# Notes on a two-helix minibinder and its edits

The target is the DUF4406 domain-containing protein from *Escherichia coli*. The binder is a minibinder of 67 residues.

Target sequence: MVKRVLKIYIAGPMTGYPDYNRAAFNAKASELMAEGHIVLNPAVLPGGLCQSEYMDICLAMVRSADAIYLLNRWEDSVGARAEHALAEKLGLTVIYESPTNIECQVAPHIYRELVNALRDIAAVYHGTEQLRERLAHTIPITFLYLMSTSSARR

Starting binder sequence: DKKEELLKQFNKEFDAVYDAHEKEYEKALKKKAKELGLPPMTDLQAKNYLKNMAILFKKAAEEVFKD

The starting binder had two helices joined by a loop, and both lay against the target. On helix 1, F10, F14, V17 and Y25 faced a largely nonpolar strip that included the target's L131, L135, I139 and P140. Farther along, L29, K32 and L36 met the target's M147. On helix 2, L56, F57, A60 and V64 covered the target's Y111, L114, V115 and L118. Charged pairs sat at the rim: the binder's E13 with the target's R132, and the binder's E63 with the target's R112.

Nothing here was measured: the structures and the verdicts were both computed, and no assay stands behind them. Each mutant below was built on the baseline, the best design so far, and replaced it only if it was predicted to do better.

## Y49S/V64Y

Both swaps were on helix 2. Y49 hydrogen-bonded to the backbone of the target's F143 and M147 and packed against M147. V64 nestled among V115, L118 and R119. After Y49S/V64Y, the binder was predicted to hold on to the target more loosely than the baseline did, so the baseline stayed. The model gave no trustworthy placement for either new residue. Serine is much smaller than tyrosine, and tyrosine much larger than valine, so a poor fit at one or both sites is a fair inference.

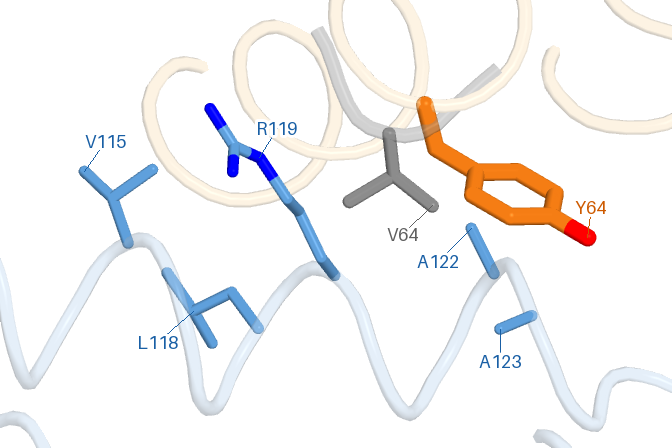
Close-up of V64Y, with the old side chain in gray, the new one in orange and target residues, including V115, L118 and R119, in blue. Here and below, any dashes link polar atoms that lie close in one sampled model; the text goes by what most predictions agree on, which may be fewer bonds.

## V17F/L29T

V17, midway along helix 1, touched the target's R132, L135, A136 and I139, while L29 packed on M147. After V17F/L29T, the binder likely bound more loosely, according to the model, and the baseline was kept. Again the pose was too uncertain to read new contacts. The larger phenylalanine may have crowded its site, and threonine is more polar than leucine beside a nonpolar methionine; the pair cannot be separated.

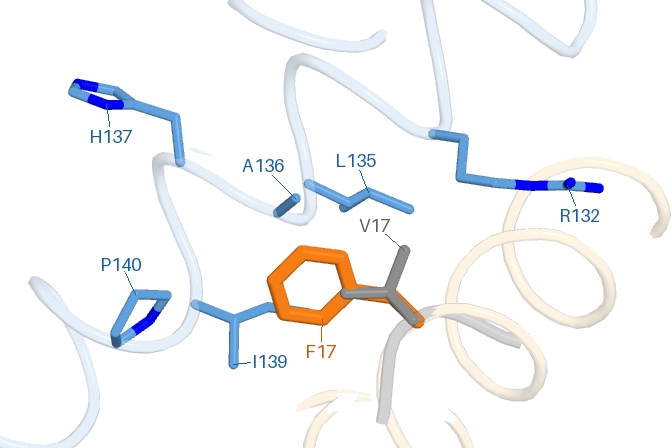
Close-up of V17F, laid onto the earlier design's pose, with the target's R132, L135, A136 and I139.

## M53N/L56F

These helix 2 neighbors both faced nonpolar surface: M53 met the target's F143 and L146, and L56 met Y111 and L114. Relative to the baseline, M53N/L56F was predicted to weaken the association with the target, and it was not carried forward. No reliable pose showed where the new side chains went. Asparagine is polar, which probably suited the surroundings of F143 and L146 less well than methionine, though L56F may have contributed too.

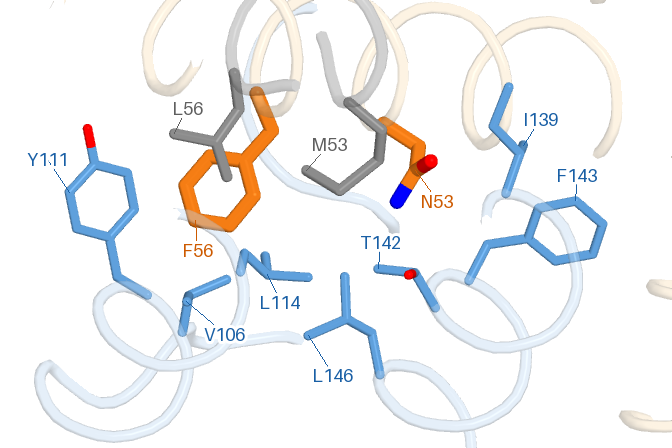
Close-up of L56F and M53N, with the target's Y111, L114, F143 and L146 among the residues drawn.

## A28G/L36A/E63D

On helix 1, A28 made only marginal contact with the target's L144, and L36 packed on M147. On helix 2, E63 hydrogen-bonded to Y111, formed a salt bridge with R112 and lay against V115. The model suggested that A28G/L36A/E63D left affinity for the target lower than before, and the baseline stood. The new contacts could not be placed with confidence. All three swaps shortened a side chain, so lost reach is a plausible cause, but no single one can be blamed.

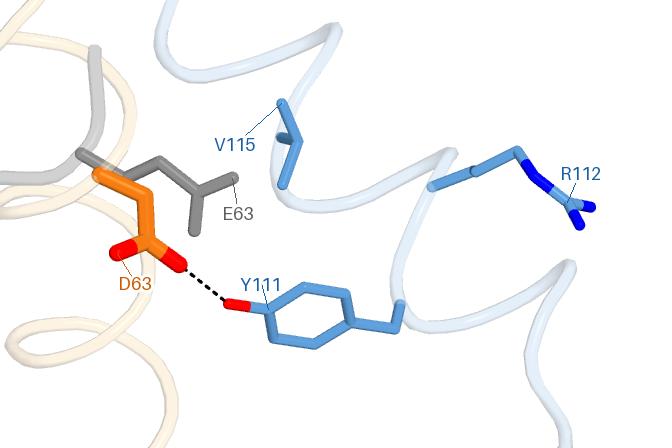
Close-up of E63D, with the target's Y111, R112 and V115.

## E13Y/L56Y/E63Q

E13 packed on the target's T128 and L131 and paired with R132. L56 covered Y111 and L114, and E63 held Y111 and R112. After E13Y/L56Y/E63Q, the binder was predicted to hold on to the target far more loosely than the baseline did; none of the swaps was kept. The pose was again unreliable. Two of the swaps removed a negative charge that had faced an arginine, which may explain part of this large loss.

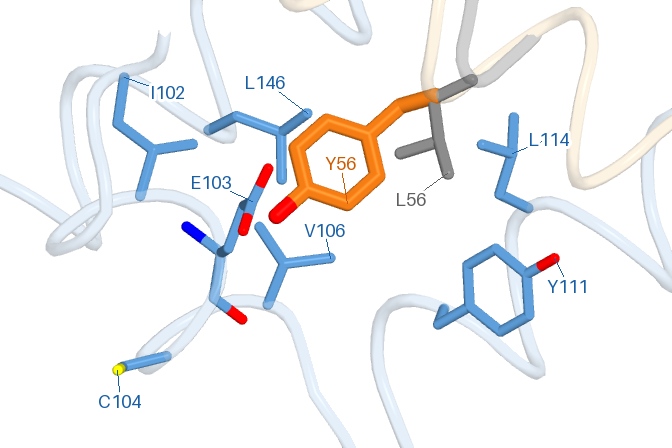
Close-up of L56Y, with the target's I102, V106, Y111, L114 and L146 among the residues drawn.

## N48Q/A61I

Both residues were on helix 2 and did little: N48 was just within reach of the target's Y96, and A61 of L118. After N48Q/A61I, the binder likely bound tighter, by the model's estimate, and both swaps entered the baseline. Q48 now hydrogen-bonded to Y69 and to the backbone of Y96 and E97, and also packed on I95, Y96 and E97. I61 packed on L118. Both new side chains are larger, which probably let them use surface the old ones had left open.

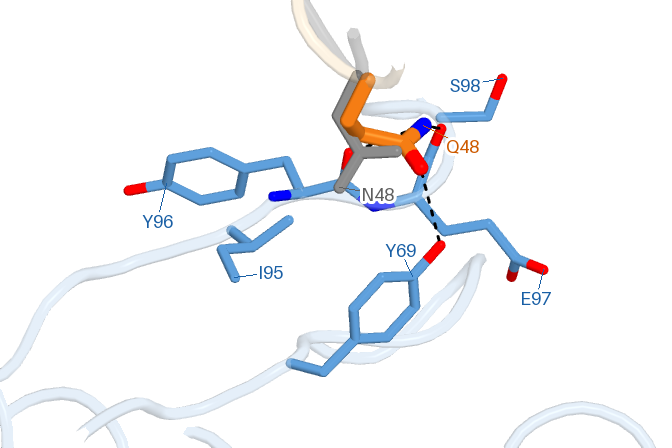
Close-up of N48Q, with the target's Y69, I95, Y96 and E97 among the residues drawn.

## V17L/A28M

In the new baseline, V17 packed on the target's R132, A136 and I139, and A28 still had only a marginal contact with L144. Relative to the baseline, V17L/A28M was predicted to strengthen the association with the target, and both swaps were carried forward. L17 kept the old contacts and added L135, while M28 reached P140, F143 and L144. Larger nonpolar side chains on a nonpolar surface are the likely reason, with the credit shared.

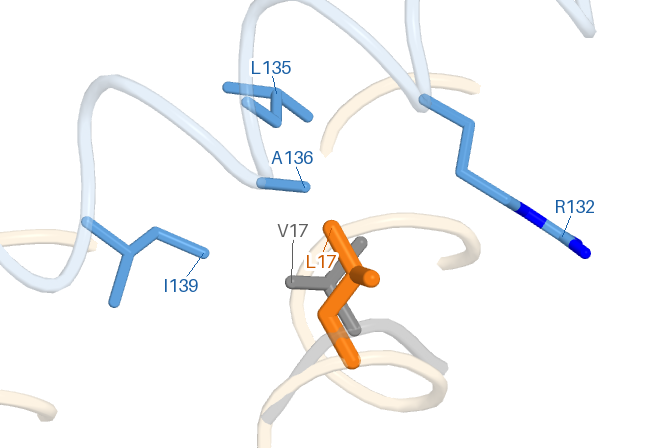
Close-up of V17L, with the target's R132, L135, A136 and I139.

## F10I/D67E

F10, on helix 1, packed on the target's I121, A122 and L131. D67, at the chain's end, had no steady contact. The model suggested that F10I/D67E left affinity for the target lower than before, so the baseline was unchanged. I10 kept A122 and L131 but lost I121, and E67 still touched nothing steadily. Isoleucine is smaller than phenylalanine and lacks its aromatic ring, so it probably covered this patch less fully.

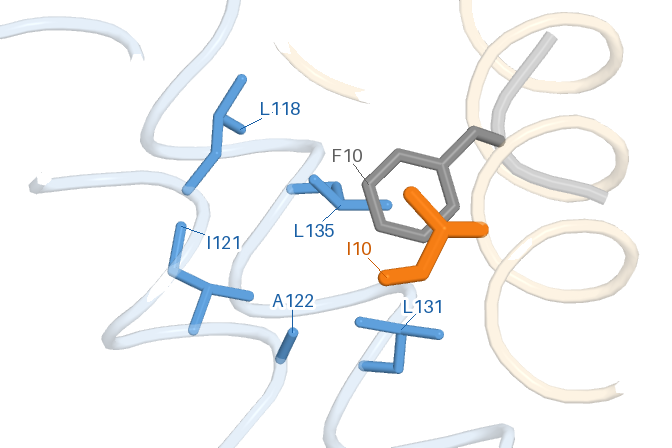
Close-up of F10I, with the target's L118, I121, A122, L131 and L135.

## L17W/K30Y/D43M

L17 packed on the target's R132, L135, A136 and I139. K30 had no steady contact, and D43 was only loosely near K3. After L17W/K30Y/D43M, the binder was predicted to hold on to the target more loosely than the baseline did, and the swaps were dropped. W17 kept I139 but gave up the other three for P140 and F143. Y30 found M1, and M43 met nothing steadily. Tryptophan's bulk probably did not fit where leucine had.

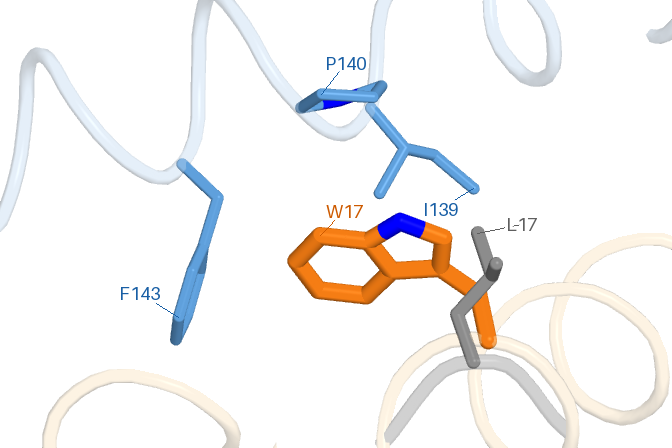
Close-up of L17W, with the old binder laid onto the new pose and the target's I139, P140 and F143 drawn.

## M28F/D43M/I61W

M28 packed on the target's P140, F143 and L144. D43 hovered near K3, and I61 had slipped to a marginal contact with L118. After M28F/D43M/I61W, the binder likely bound far more loosely, in the model's view, and the baseline stayed. F28 lost F143, as did its neighbor F14. W61, by contrast, gained firm contact with L118, I121 and A122. Added contact at one site did not rescue the mutant; the bulky aromatic rings may have disturbed the fit around them.

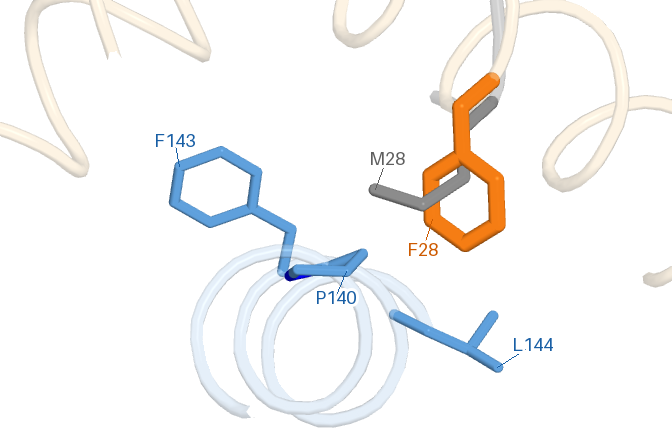
Close-up of M28F, with the target's P140, F143 and L144.

## L29R/N52E

L29 packed on the target's F143 and M147, and N52, on helix 2, on P99 and I102. Relative to the baseline, L29R/N52E was predicted to weaken the association with the target, and neither swap was kept. R29 held M147 but lost F143; E52 held P99 but lost I102. Each swap put a charge beside nonpolar neighbors, a likely source of the loss.

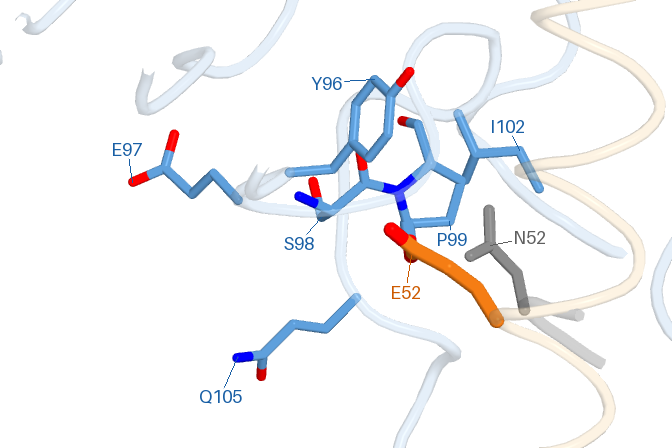
Close-up of N52E, with the target's P99 and I102 among the residues drawn.

## F57H/K59N

F57 was deeply engaged, touching the target's L114, L118, L135, T138, I139 and T142. K59 packed on E103, and its backbone hydrogen-bonded to Y111. The model suggested that F57H/K59N left affinity for the target lower than before, and the baseline remained. The binder shifted in its pose. H57 gained a hydrogen bond to T138 but lost L135 and T142, and N59 kept only a faint contact with Y111. Histidine is more polar than phenylalanine, so it probably suited this mostly nonpolar pocket less well.

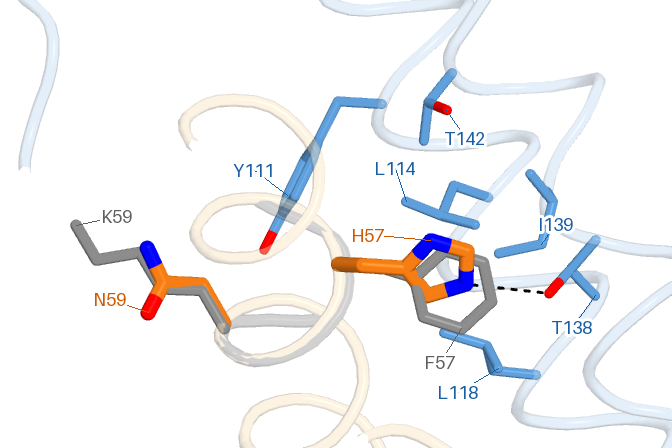
Close-up of F57H and K59N, with the old binder laid onto the new pose and the target's Y111, L114, L118, T138, I139 and T142 drawn.

## M28L/V64K

M28 still covered the target's P140, F143 and L144, and V64 still lay among V115, L118 and R119. After M28L/V64K, the binder was predicted to hold on to the target far more loosely than the baseline did, and both swaps were discarded. No dependable pose was available. V64K brought a positive charge to a site next to the target's R119, so repulsion is a reasonable suspect, though M28L was not tested alone.

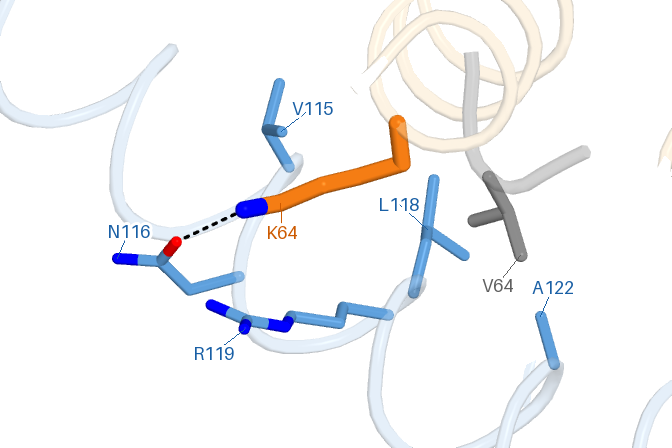
Close-up of V64K, with the target's V115, L118 and R119 among the residues drawn.

## M53A/K59R

M53 packed on the target's F143, L146 and M147. K59 packed on E103 and made its backbone hydrogen bond to Y111. After M53A/K59R, the binder likely bound as before, the model indicated, and the baseline was left as it was. A53 kept only F143. R59 kept the backbone bond but lost E103. Y49 regained its hydrogen bonds to the backbone of F143 and M147, which may have offset the smaller side chain at 53.

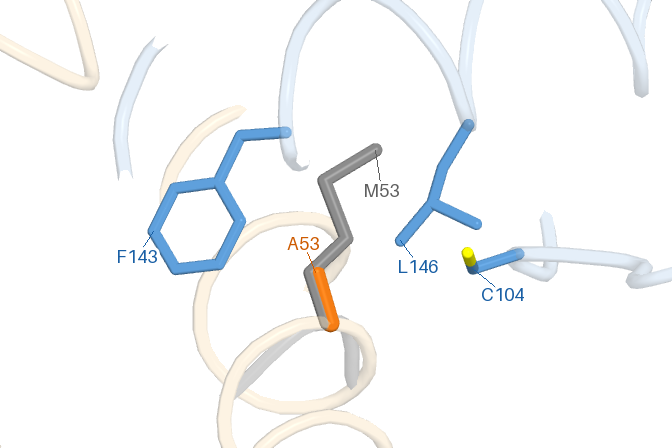
Close-up of M53A, with the old binder laid onto the new pose and the target's C104, F143 and L146 drawn.

## Q9D/K47A/V64A

Q9, on helix 1, hydrogen-bonded to the target's T128 and packed on L131. K47 came just near E35, and V64 packed on V115, L118 and R119. Relative to the baseline, Q9D/K47A/V64A was predicted not to alter the association with the target, so no swap was adopted. D9 hydrogen-bonded to Y125 instead, A47 had no steady contact, and A64 kept only a hydrogen bond from its backbone to R119. The contacts do not explain why so much lost packing cost so little.

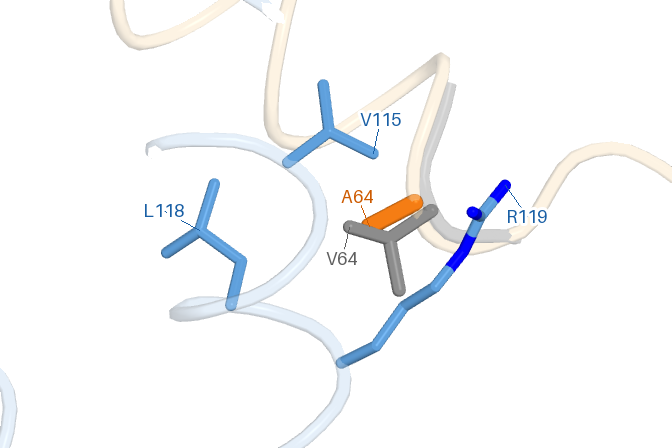
Close-up of V64A, with the old binder laid onto the new pose and the target's V115, L118 and R119 drawn.

## M53A/L56V

M53 met the target's F143, L146 and M147; L56 met I102, V106, Y111 and L146. The model suggested that M53A/L56V left affinity for the target where it was, and the baseline held. A53 again kept only F143, while V56 lost V106 and kept the rest. Both new residues were smaller but still nonpolar, which may be why the change was tolerated.

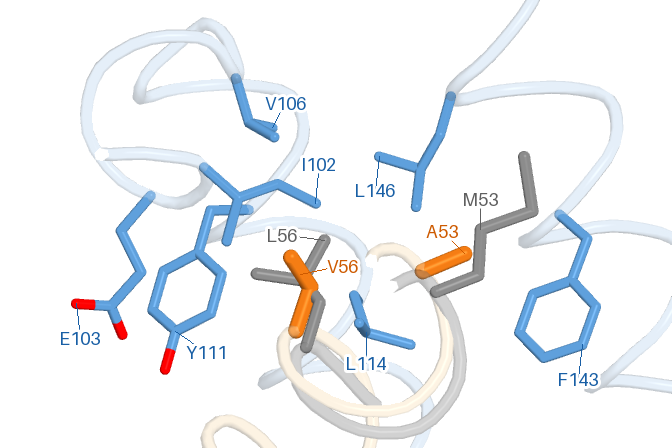
Close-up of L56V and M53A, with the target's I102, V106, Y111, F143 and L146 among the residues drawn.

## Y25F/K32Q/F57K

Y25 packed on the target's I139, P140 and F143, K32 on L144 and M147, and F57 on its wide pocket from L114 to T142. After Y25F/K32Q/F57K, the binder was predicted to hold on to the target far more loosely than the baseline did; nothing was carried forward. F25 kept only I139, and Q32 moved to F143. K57 gained a hydrogen bond to T142 but lost L118, L135 and T138. A charged lysine in that mostly nonpolar pocket is a likely contributor.

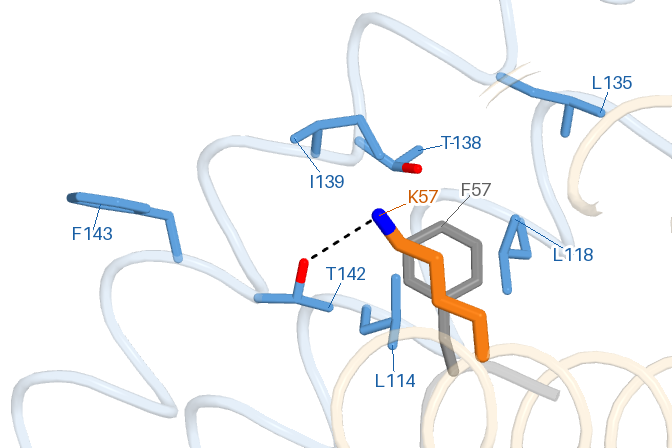
Close-up of F57K, with the target's L114, L118, L135, T138, I139, T142 and F143.

## L6K/N52S

L6, near the start of helix 1, packed on the target's Y125, and N52 packed on P99 and I102. After L6K/N52S, the binder likely bound tighter, by prediction, and both swaps joined the baseline. K6 kept Y125 and added a hydrogen bond to the backbone of A122. S52 kept both of its contacts. The new polar contact at position 6 may have helped, but the two swaps were never separated.

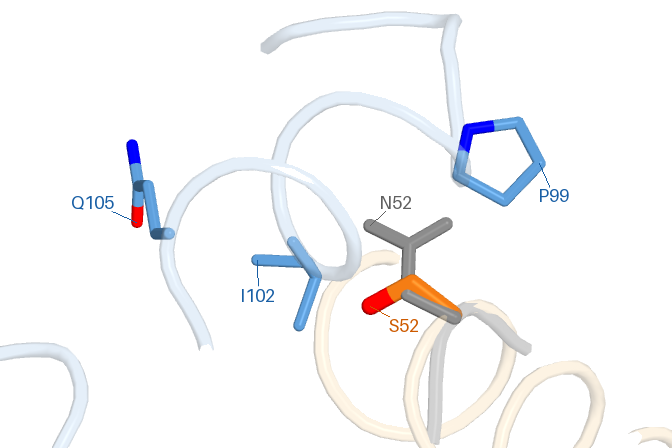
Close-up of N52S, with the target's P99, I102 and Q105.

## Q9E/L29V/I55R

Q9 now hydrogen-bonded to the target's Y125 and T128 and packed on Y125 and L131. L29 packed on M147, and I55 had no steady contact. Relative to the baseline, Q9E/L29V/I55R was predicted to strengthen the association with the target, and all three swaps were carried forward. E9 kept its contacts and added packing on T128 and a hydrogen bond to that residue's backbone. V29 held M147, and R55 came just near E103. The pose also shifted, bringing Y49 against N101 and I102. The extra polar contacts of E9 may have contributed.

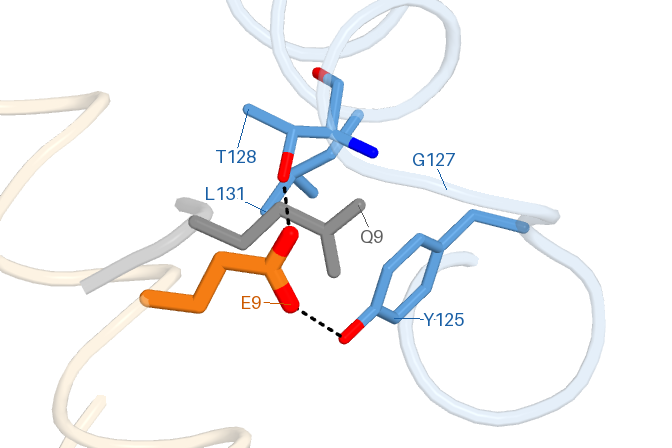
Close-up of Q9E, with the target's Y125, G127, T128 and L131.

## The sequence after these edits

This last mutant was the best design overall, predicted to bind far better than the starting one. It carried L6K, Q9E, V17L, A28M, L29V, N48Q, N52S, I55R and A61I.

Final binder sequence: DKKEEKLKEFNKEFDALYDAHEKEYEKMVKKKAKELGLPPMTDLQAKQYLKSMARLFKKAIEEVFKD

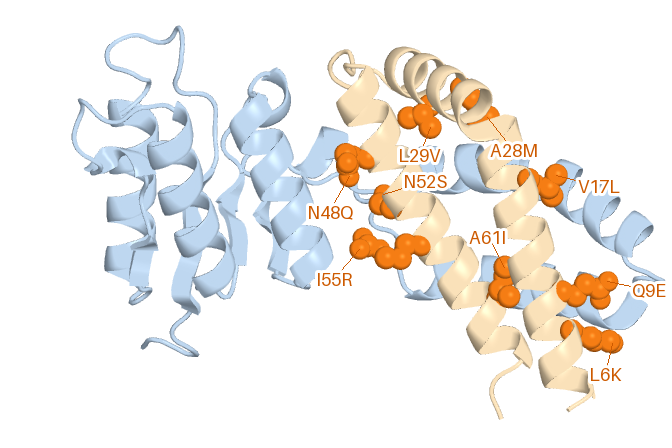
The whole final complex, with the target in pale blue, the binder in pale orange and the side chains that differ from the start as orange spheres.

## What this target wants from a binder

The predictions favor a nonpolar core on both helices. Position 57 is its center on helix 2: phenylalanine filled the pocket, and both mutants with a polar or charged residue there did worse. On helix 1, position 10 appears to want phenylalanine. Position 17 favors leucine; the mutants with phenylalanine or tryptophan there lost ground. Position 28 did best with methionine, although its alternatives were always tested in company.

Size matters along helix 2. At 56, leucine or the smaller valine was tolerated, while both mutants with an aromatic residue fell behind. At 53, alanine was tolerated, but the mutant with asparagine was not. At 64, valine or alanine is the safer choice; tyrosine and lysine both appeared in weaker mutants. At 29, valine is favored over threonine or arginine near the target's M147.

Polar groups belong at the rim. Glutamate at 9 is favored near the target's Y125 and T128, and lysine at 6 near A122. Glutamates at 13 and 63 are worth keeping close to the target's R132 and Y111, since every mutant that changed them did worse. At 52, small serine is favored over charged glutamate.

Some doubt remains. Q48 and I61 arrived together, and neither appears among the final design's main contacts, so their separate value is unknown. Nearly every lesson here comes from swaps made in groups, and testing them singly would be the natural next step.